The target is an antibiotic biosynthesis monooxygenase from Streptosporangiales, possibly a single domain of the full protein. Its binding site is a proline-rich stretch of loop and helix, bordered by arginines, together with a nearby loop from early in the chain.

Target sequence: MSRARVLVHHRVPDGRPDAVETAYRSAVRGLAGVPGLLGTELLDVPGDPAARVLLMDWTSAEHYRAWEERHRAAGHPSPLRPFQDRDRPGGHHHLFVLAAEYPAALPEDKEIPIP

The starting design was a 94-residue minibinder: SMSVEEIKKELEELKKKVEEKIEEYKDDPKKKEQFENIKEFIEIVLENIEVMSKDKKLLKNPLEDLKLFNDPELTKEFKDKLEELVKELLKKVE

Co-folded model of the target and the binder:
């Protein structure tokens, strides 16, 4: 199974610079123990002070889809949903599946390639 | 038309009715969950009502999300009232 990443774009409203971070901290309290969720991060976008990106790290796309379907079918709101940048050109919600990775931590003393 | 304070008061009253439904269905997890989700929706609107009353883009998302409540027997009355109140907020921005 390949790990999955989900990115969701949000925008900070005028006059409430902390609104998305506050909503994020509230939303993550509901994520404790979700099967297959490895973690989340809230990211700033250099050059766009109003943009925020939620990054979700999942064991697999299947774990994410099961969670998303369960929440969509039950009508679960999230404190972040009002701030989603749904009009963003190119879309606001993206699912990626890990194709390759390079762990930066050194392996044990053998098999470190030197170009 | 309703003021933001009147809308806020109506949302608080609706939340109380939803809390009564949550207690009524405390032994029926599927029905209880539907009302818990409605309560959470109301709380999100209340928490953000000040910025939502000034930015119609923030109201578009809640209006779209109300479509997720689609049980016509159990929750329609509450969904319809919520939609009414969010549309009243939209009138304040426009």
């Amino acid at each position: 199974m390949s790990r999955a990443r989900v990115l969701v774009h949000h925008r900070v409203p005028d006059g409430r610079p902390d609104a998305v971070e506050t909503a994020y901290r509230s939303a993550v309290r509901g994520l404790a123990g979700v099967p297959g969720l490895l973690g989340t991060e809230l990211l700033d976008v250099p050059g766009d002070p109003a943009a925020r990106v939620l990054l979700m790290d999942w064991t697999s796309a299947e774990h994410y889809r099961a969670w998303e379907e369960r929440h969509r079918a039950a009508g679960h709101p999230s404190p972040l949903r009002p701030f989603q940048d749904r009009d963003r050109p190119g879309g606001h919600h993206h699912l990626f599946v890990l194709a390759a990775e390079y762990p930066a931590a050194l392996p044990e003393d053998k098999e470190i390639p030197i170009p | 038309s309703m003021s933001v304070e009147e809308i806020k008061k109506e949302l608080e009253e609706l939340k109380k009715k939803v809390e009564e439904k949550i207690e009524e269905y405390k032994d029926d997890p599927k029905k209880k969950e539907q009302f818990e989700n409605i309560k959470e929706f109301i709380e999100i609107v209340l928490e953000n009502i000040e910025v939502m009353s000034k930015d119609k883009k923030l109201l578009k998302n809640p209006l779209e999300d109300l479509k997720l409540f689609n049980d016509p027997e159990l929750t329609k009355e509450f969904k319809d009232k919520l939609e009414e109140l969010v549309k009243e907020l939209l009138k304040k921005v426009e």

All structures and effects on binding described here were computed, and none was measured.

At the start, the binder's second helix laid N37, E40, F41 and I44 against target P77, with I44 also reaching target P79 and P82. From the third helix, K60, E64 and D65 formed salt bridges among target R81, R86 and D87. Each trial mutated the current lead, initially this design, and was compared with it.

## Trial 1

N37→S + I44→F was predicted to bind much more weakly. In the second helix, S37 traded the asparagine's contacts with target H76 and P77 for a hydrogen bond to the target's G75 backbone. F44 touched target P82 and F83 but gave up P77 through P79, and the pose shifted. The bulky ring may have fitted poorly, though either mutation could have been responsible.

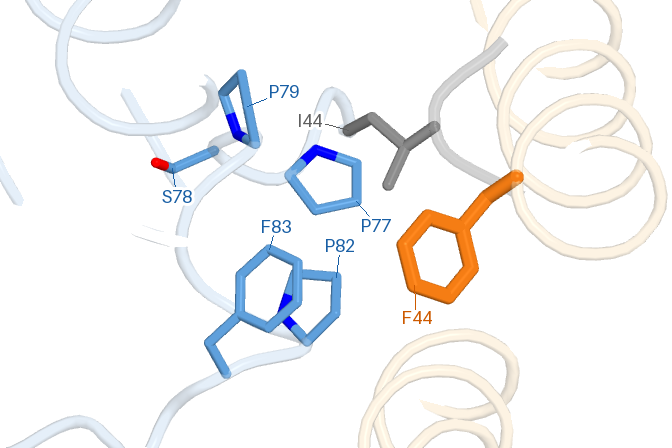
Binder I44→F beside target P77, P79, P82 and F83, with the old side chain gray, the new one orange and target residues blue. These views use one predicted model apiece and draw its polar contacts as dashes; the text goes by what most predictions agree on, which may be fewer bonds.

## Trial 2

E47→P + D65→E gave a large predicted loss, and the binder could not be placed reliably. E47 had only grazed the target, whereas D65 had formed salt bridges with target R81 and R86. Proline may have disrupted the second helix, or the longer glutamate may have misplaced its charge.

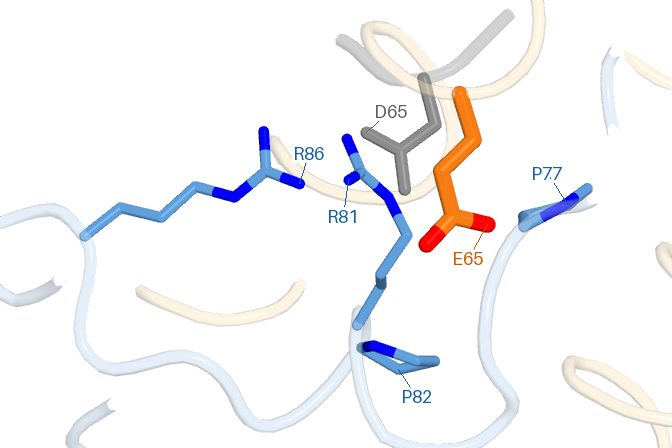
Binder D65→E with target R81, P82 and R86.

## Trial 3

N48→Y was far inferior by the score and left the binding pose uncertain. This second-helix asparagine had rested against target F83. An aromatic partner for phenylalanine sounds reasonable, but there may have been too little room for tyrosine.

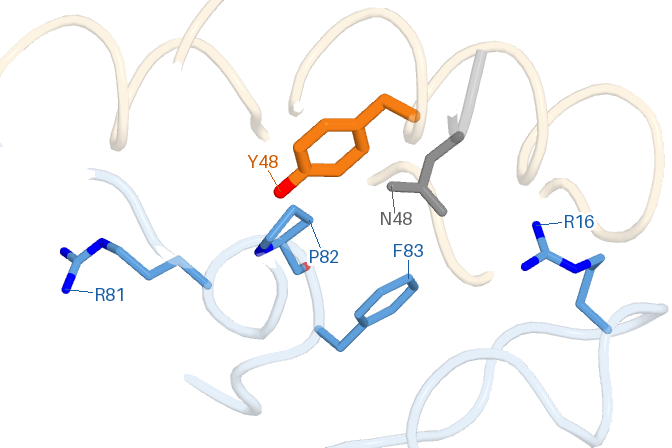
Binder N48→Y, overlaid on the earlier design's pose, near target R16, P82 and F83.

## Trial 4

E40→I + N48→V was predicted to be strongly deleterious, with no dependable pose. The original residues had touched target P77 and F83, respectively. Both replacements were hydrophobic, but they also branch close to the backbone, which suits a helix less well. Their effects could not be separated.

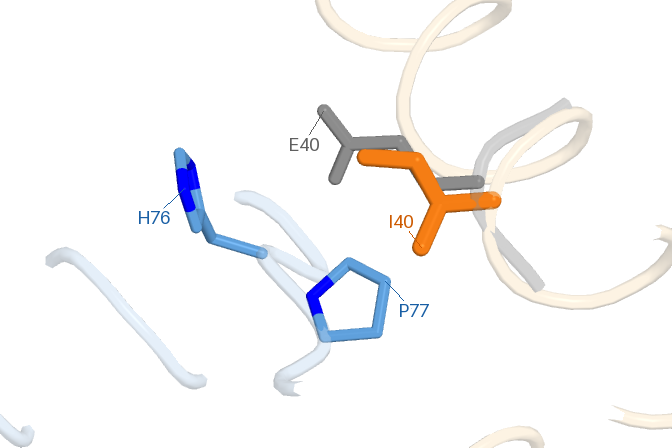
Binder E40→I beside target H76 and P77.

## Trial 5

K60→Y brought a large predicted loss, and no convincing complex emerged. In the third helix, K60 had formed a salt bridge with target D87. Tyrosine cannot supply that positive charge, which may explain the result.

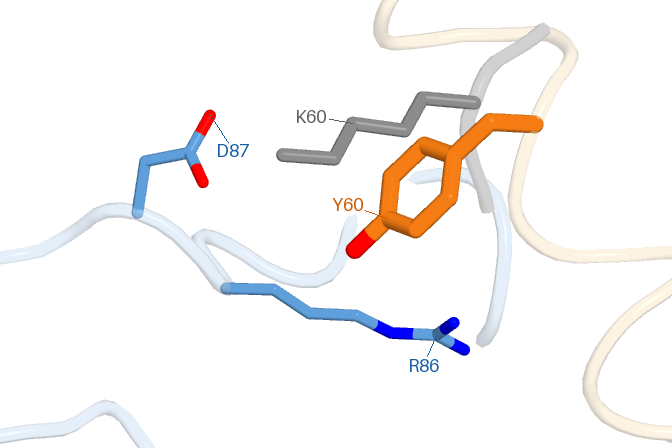
Binder K60→Y, overlaid on the earlier design's pose, near target R86 and D87.

## Trial 6

E47→N was predicted to bind more tightly and became the current lead. The glutamate had merely brushed target R16 and T22, while N47 formed a backbone hydrogen bond to R16. Binder N61 also gained a hydrogen bond to target R81 while releasing P82. Since the bond to R16 used the backbone, the smaller, neutral side chain probably helped indirectly, by letting the second helix settle against the target.

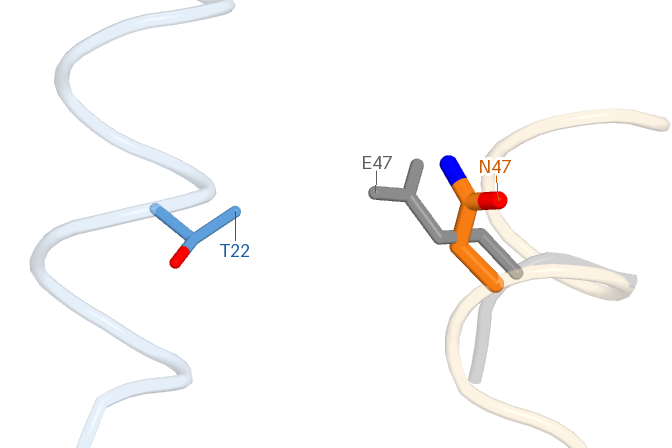
Binder E47→N near target T22.

## Trial 7

D55→N was predicted to bind far more weakly than the new lead. The aspartate, in the loop between the second and third helices, had made no consistent contact, and the asparagine only skimmed target P13 and D14. Meanwhile, binder N47 and N48 lost their hydrogen bonds to target R16, a possible cause of the drop.

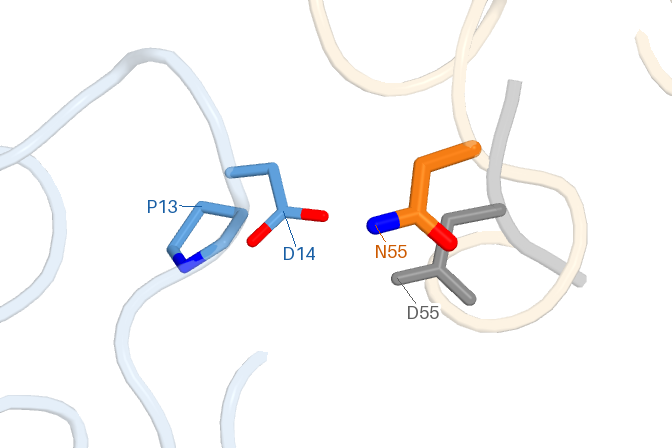
Binder D55→N beside target P13 and D14.

## Trial 8

E33→H + N47→E was inferior by the score. H33 lost the glutamate's salt bridge to target R70, and restoring E47 removed the backbone bond to target R16. Neither new residue held a stable contact. The result agreed with trial 6, though the change at 33 may also have contributed.

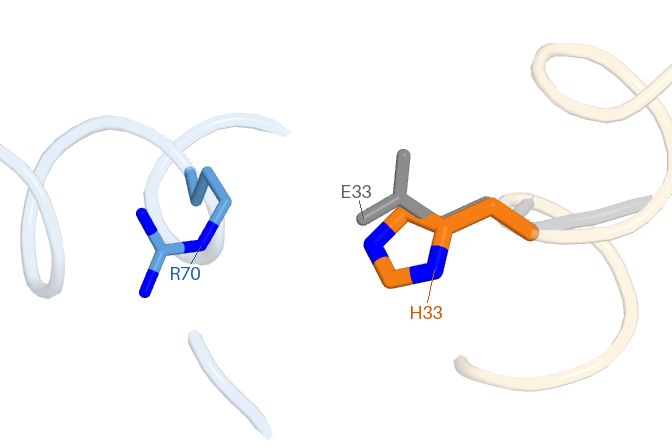
Binder E33→H near target R70, with the old binder overlaid on the new pose.

## Trial 9

For V51→D + E64→D, the predicted loss was large. In the binder's loop, D51 gained a salt bridge to target R16 but lost the valine's packing on target P13. The shorter D64 gave up salt bridges to target R81 and R86, and binder N47 lost its bond to R16. The new charge pair apparently could not make up for these losses.

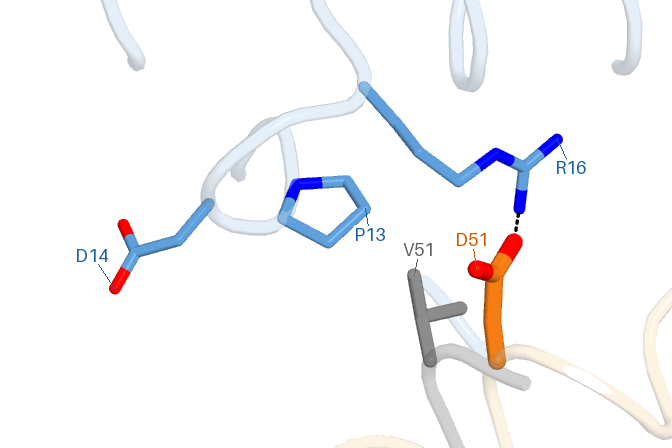
Binder V51→D with target P13, D14 and R16.

## Trial 10

V51→N alone was also predicted to be strongly deleterious. N51 still touched target R16 but left P13, and binder N47 and N48 lost contacts with target R16 and F83, respectively. Both polar replacements at 51 had let go of the proline, suggesting that a small hydrophobic side chain helped seat this loop.

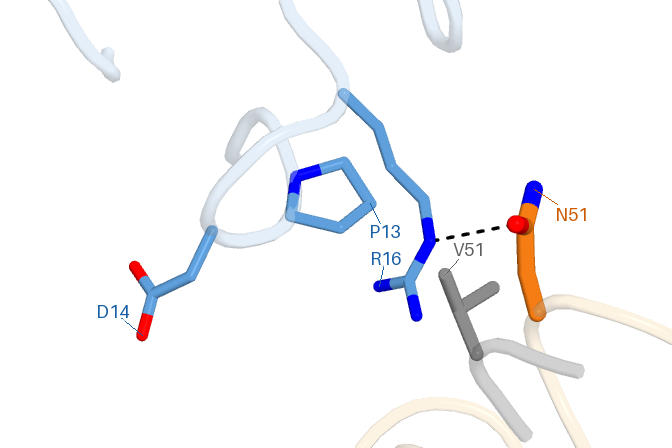
Binder V51→N with target P13, D14 and R16.

## Trial 11

F41→R was predicted to weaken binding greatly. The arginine kept contact with target P77 and added a hydrogen bond to the target's G75 backbone, while binder N37 came away from P77. An aromatic face stacks well on a proline ring, and a flexible, charged side chain was probably a poor substitute.

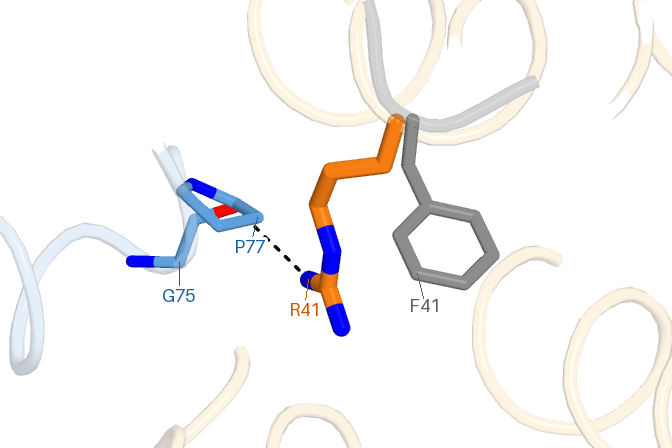
Binder F41→R beside target G75 and P77.

## Trial 12

D65→S scored as far inferior, and its position on the target was unresolved. In the current lead, D65 had formed a salt bridge with target R81. Serine is shorter and uncharged, so the loss of that pairing was a likely cause.

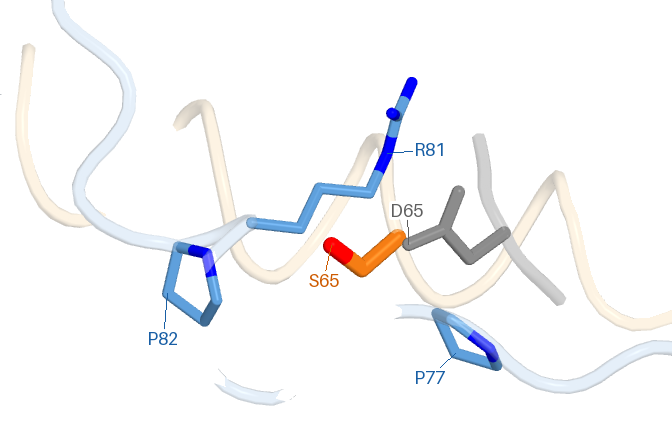
Binder D65→S near target P77, R81 and P82.

## Trial 13

E40→Q + F41→H produced a large predicted loss. Both residues stayed on target P77, and they added hydrogen bonds to the target backbone, Q40 at P77 and H41 at G75. Binder N48, however, lost its bond to target R16. As in trial 11, a polar group may have been worth less than the phenyl ring at 41, though Q40 could have shared the blame.

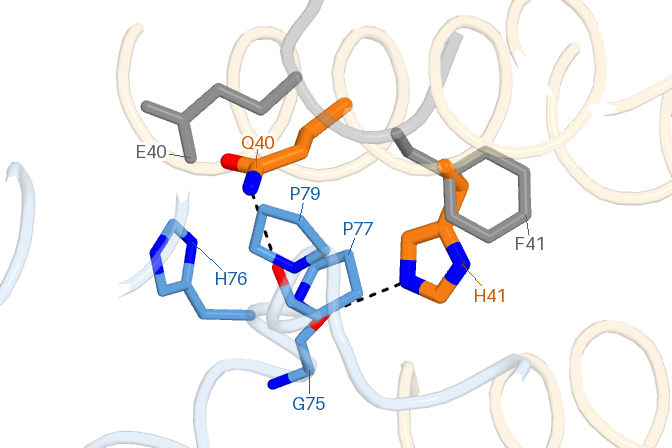
Binder E40→Q + F41→H with target G75, H76, P77 and P79.

## Trial 14

D55→N + P62→I was predicted to be beneficial and became the current lead, retaining N47. This time N55 packed against target P13 and D14 and hydrogen-bonded to the D14 backbone. I62 touched target P82, as the proline had. The pose shifted, bringing binder Q34 onto target H76, N37 to the target's P77 backbone and E40 onto target P79.

On the same lead, D55→N alone had given a large predicted loss, so I62 made the difference between those variants. Removing a proline from the third helix may have let N55 reach the target. I62 was never tried alone, so the gain belonged to the pair.

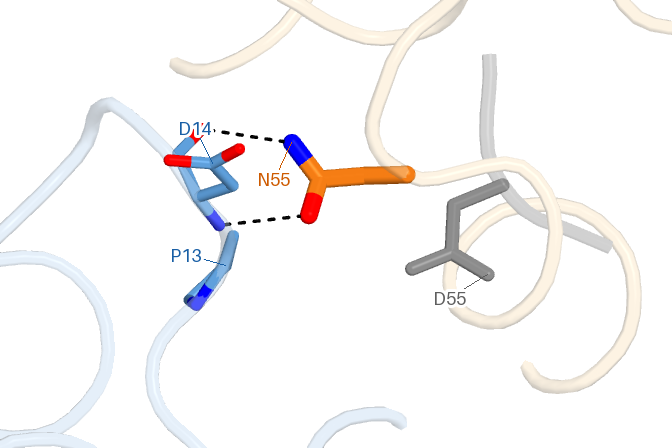
Binder D55→N with target P13 and D14.

## Trial 15

E33→K was predicted to be neutral and was not kept. In the shifted pose, E33 had both packed on and hydrogen-bonded to target H76, and lysine kept only the packing. Tolerance of a reversed charge suggested that this position now mattered little.

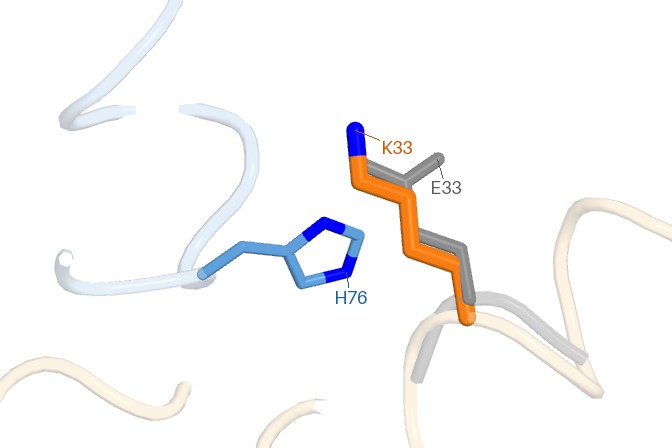
Binder E33→K beside target H76.

## Trial 16

N37→R left predicted binding about the same, so the lead stood. Arginine stayed against target H76 but lost the hydrogen bond to the target's P77 backbone. Binder F69 gained contact with H76 while I44 left target P82, and these changes may have roughly balanced.

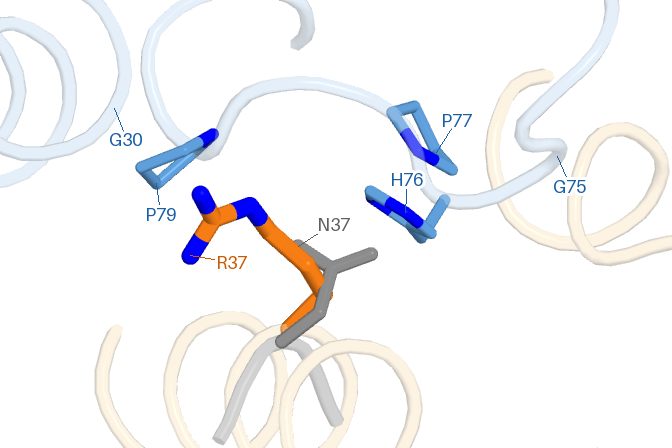
Binder N37→R near target G75, H76, P77 and P79.

## Trial 17

I44→S + L58→M was predicted to bind more weakly. I44 had covered target P79, P82 and F83, whereas serine scarcely reached P82. In the third helix, M58 kept the leucine's contacts with target P82 and F83 and added P13, and the pose shifted. Lost hydrophobic packing at 44 was the likelier cause, though neither mutation was tried separately.

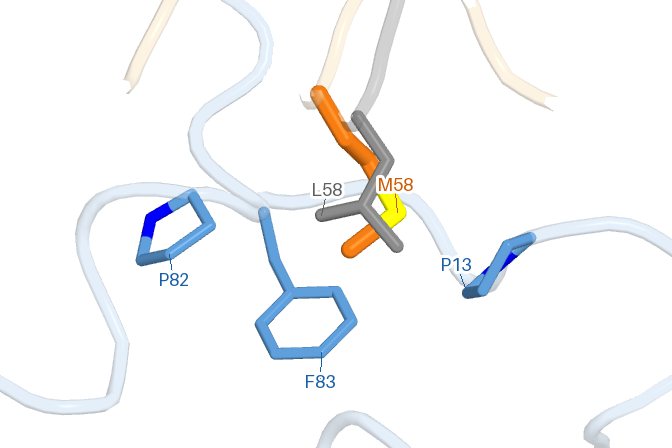
Binder L58→M with target P13, P82 and F83.

## What this target wants from a binder

The best design came from trial 14 and carried E47→N + D55→N + P62→I. It was predicted to bind much more tightly than the starting design, with a confidently modelled interface.

Final sequence: SMSVEEIKKELEELKKKVEEKIEEYKDDPKKKEQFENIKEFIEIVLNNIEVMSKNKKLLKNILEDLKLFNDPELTKEFKDKLEELVKELLKKVE

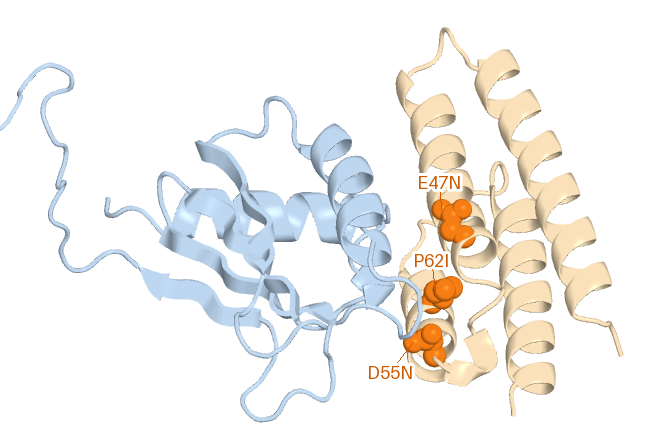
The final complex, with the target pale blue, the binder pale orange and side chains that differ from the start shown as orange spheres.

The predictions favored hydrophobic cover for target P77, P79, P82 and F83. Binder F41 and I44 supplied much of it, backed by L58, I62, L68 and F69. An aromatic ring at 41 and a medium-sized aliphatic side chain at 44 looked best, although 44 was only changed alongside other positions.

At the target's P13 to R16 loop, the predictions favored small, neutral binder residues: N47 and N48 for hydrogen bonds to R16, V51 for packing, and N55 when accompanied by I62. On the other side, they favored acidic D65, and less certainly E64, facing target R81 and R86. A lysine paired with target D87, first K60 and finally K57, while binder N61 hydrogen-bonded to the nearby target backbone. Binder positions 33 and 37 tolerated long, basic side chains in the final pose.

The predictions argued against polar replacements at 41 and 51, tyrosine at 48 or 60, and removing the charge at 65. Above all, a new hydrogen bond or salt bridge did not bring a predicted gain when it displaced the hydrophobic side chains resting on this target's prolines.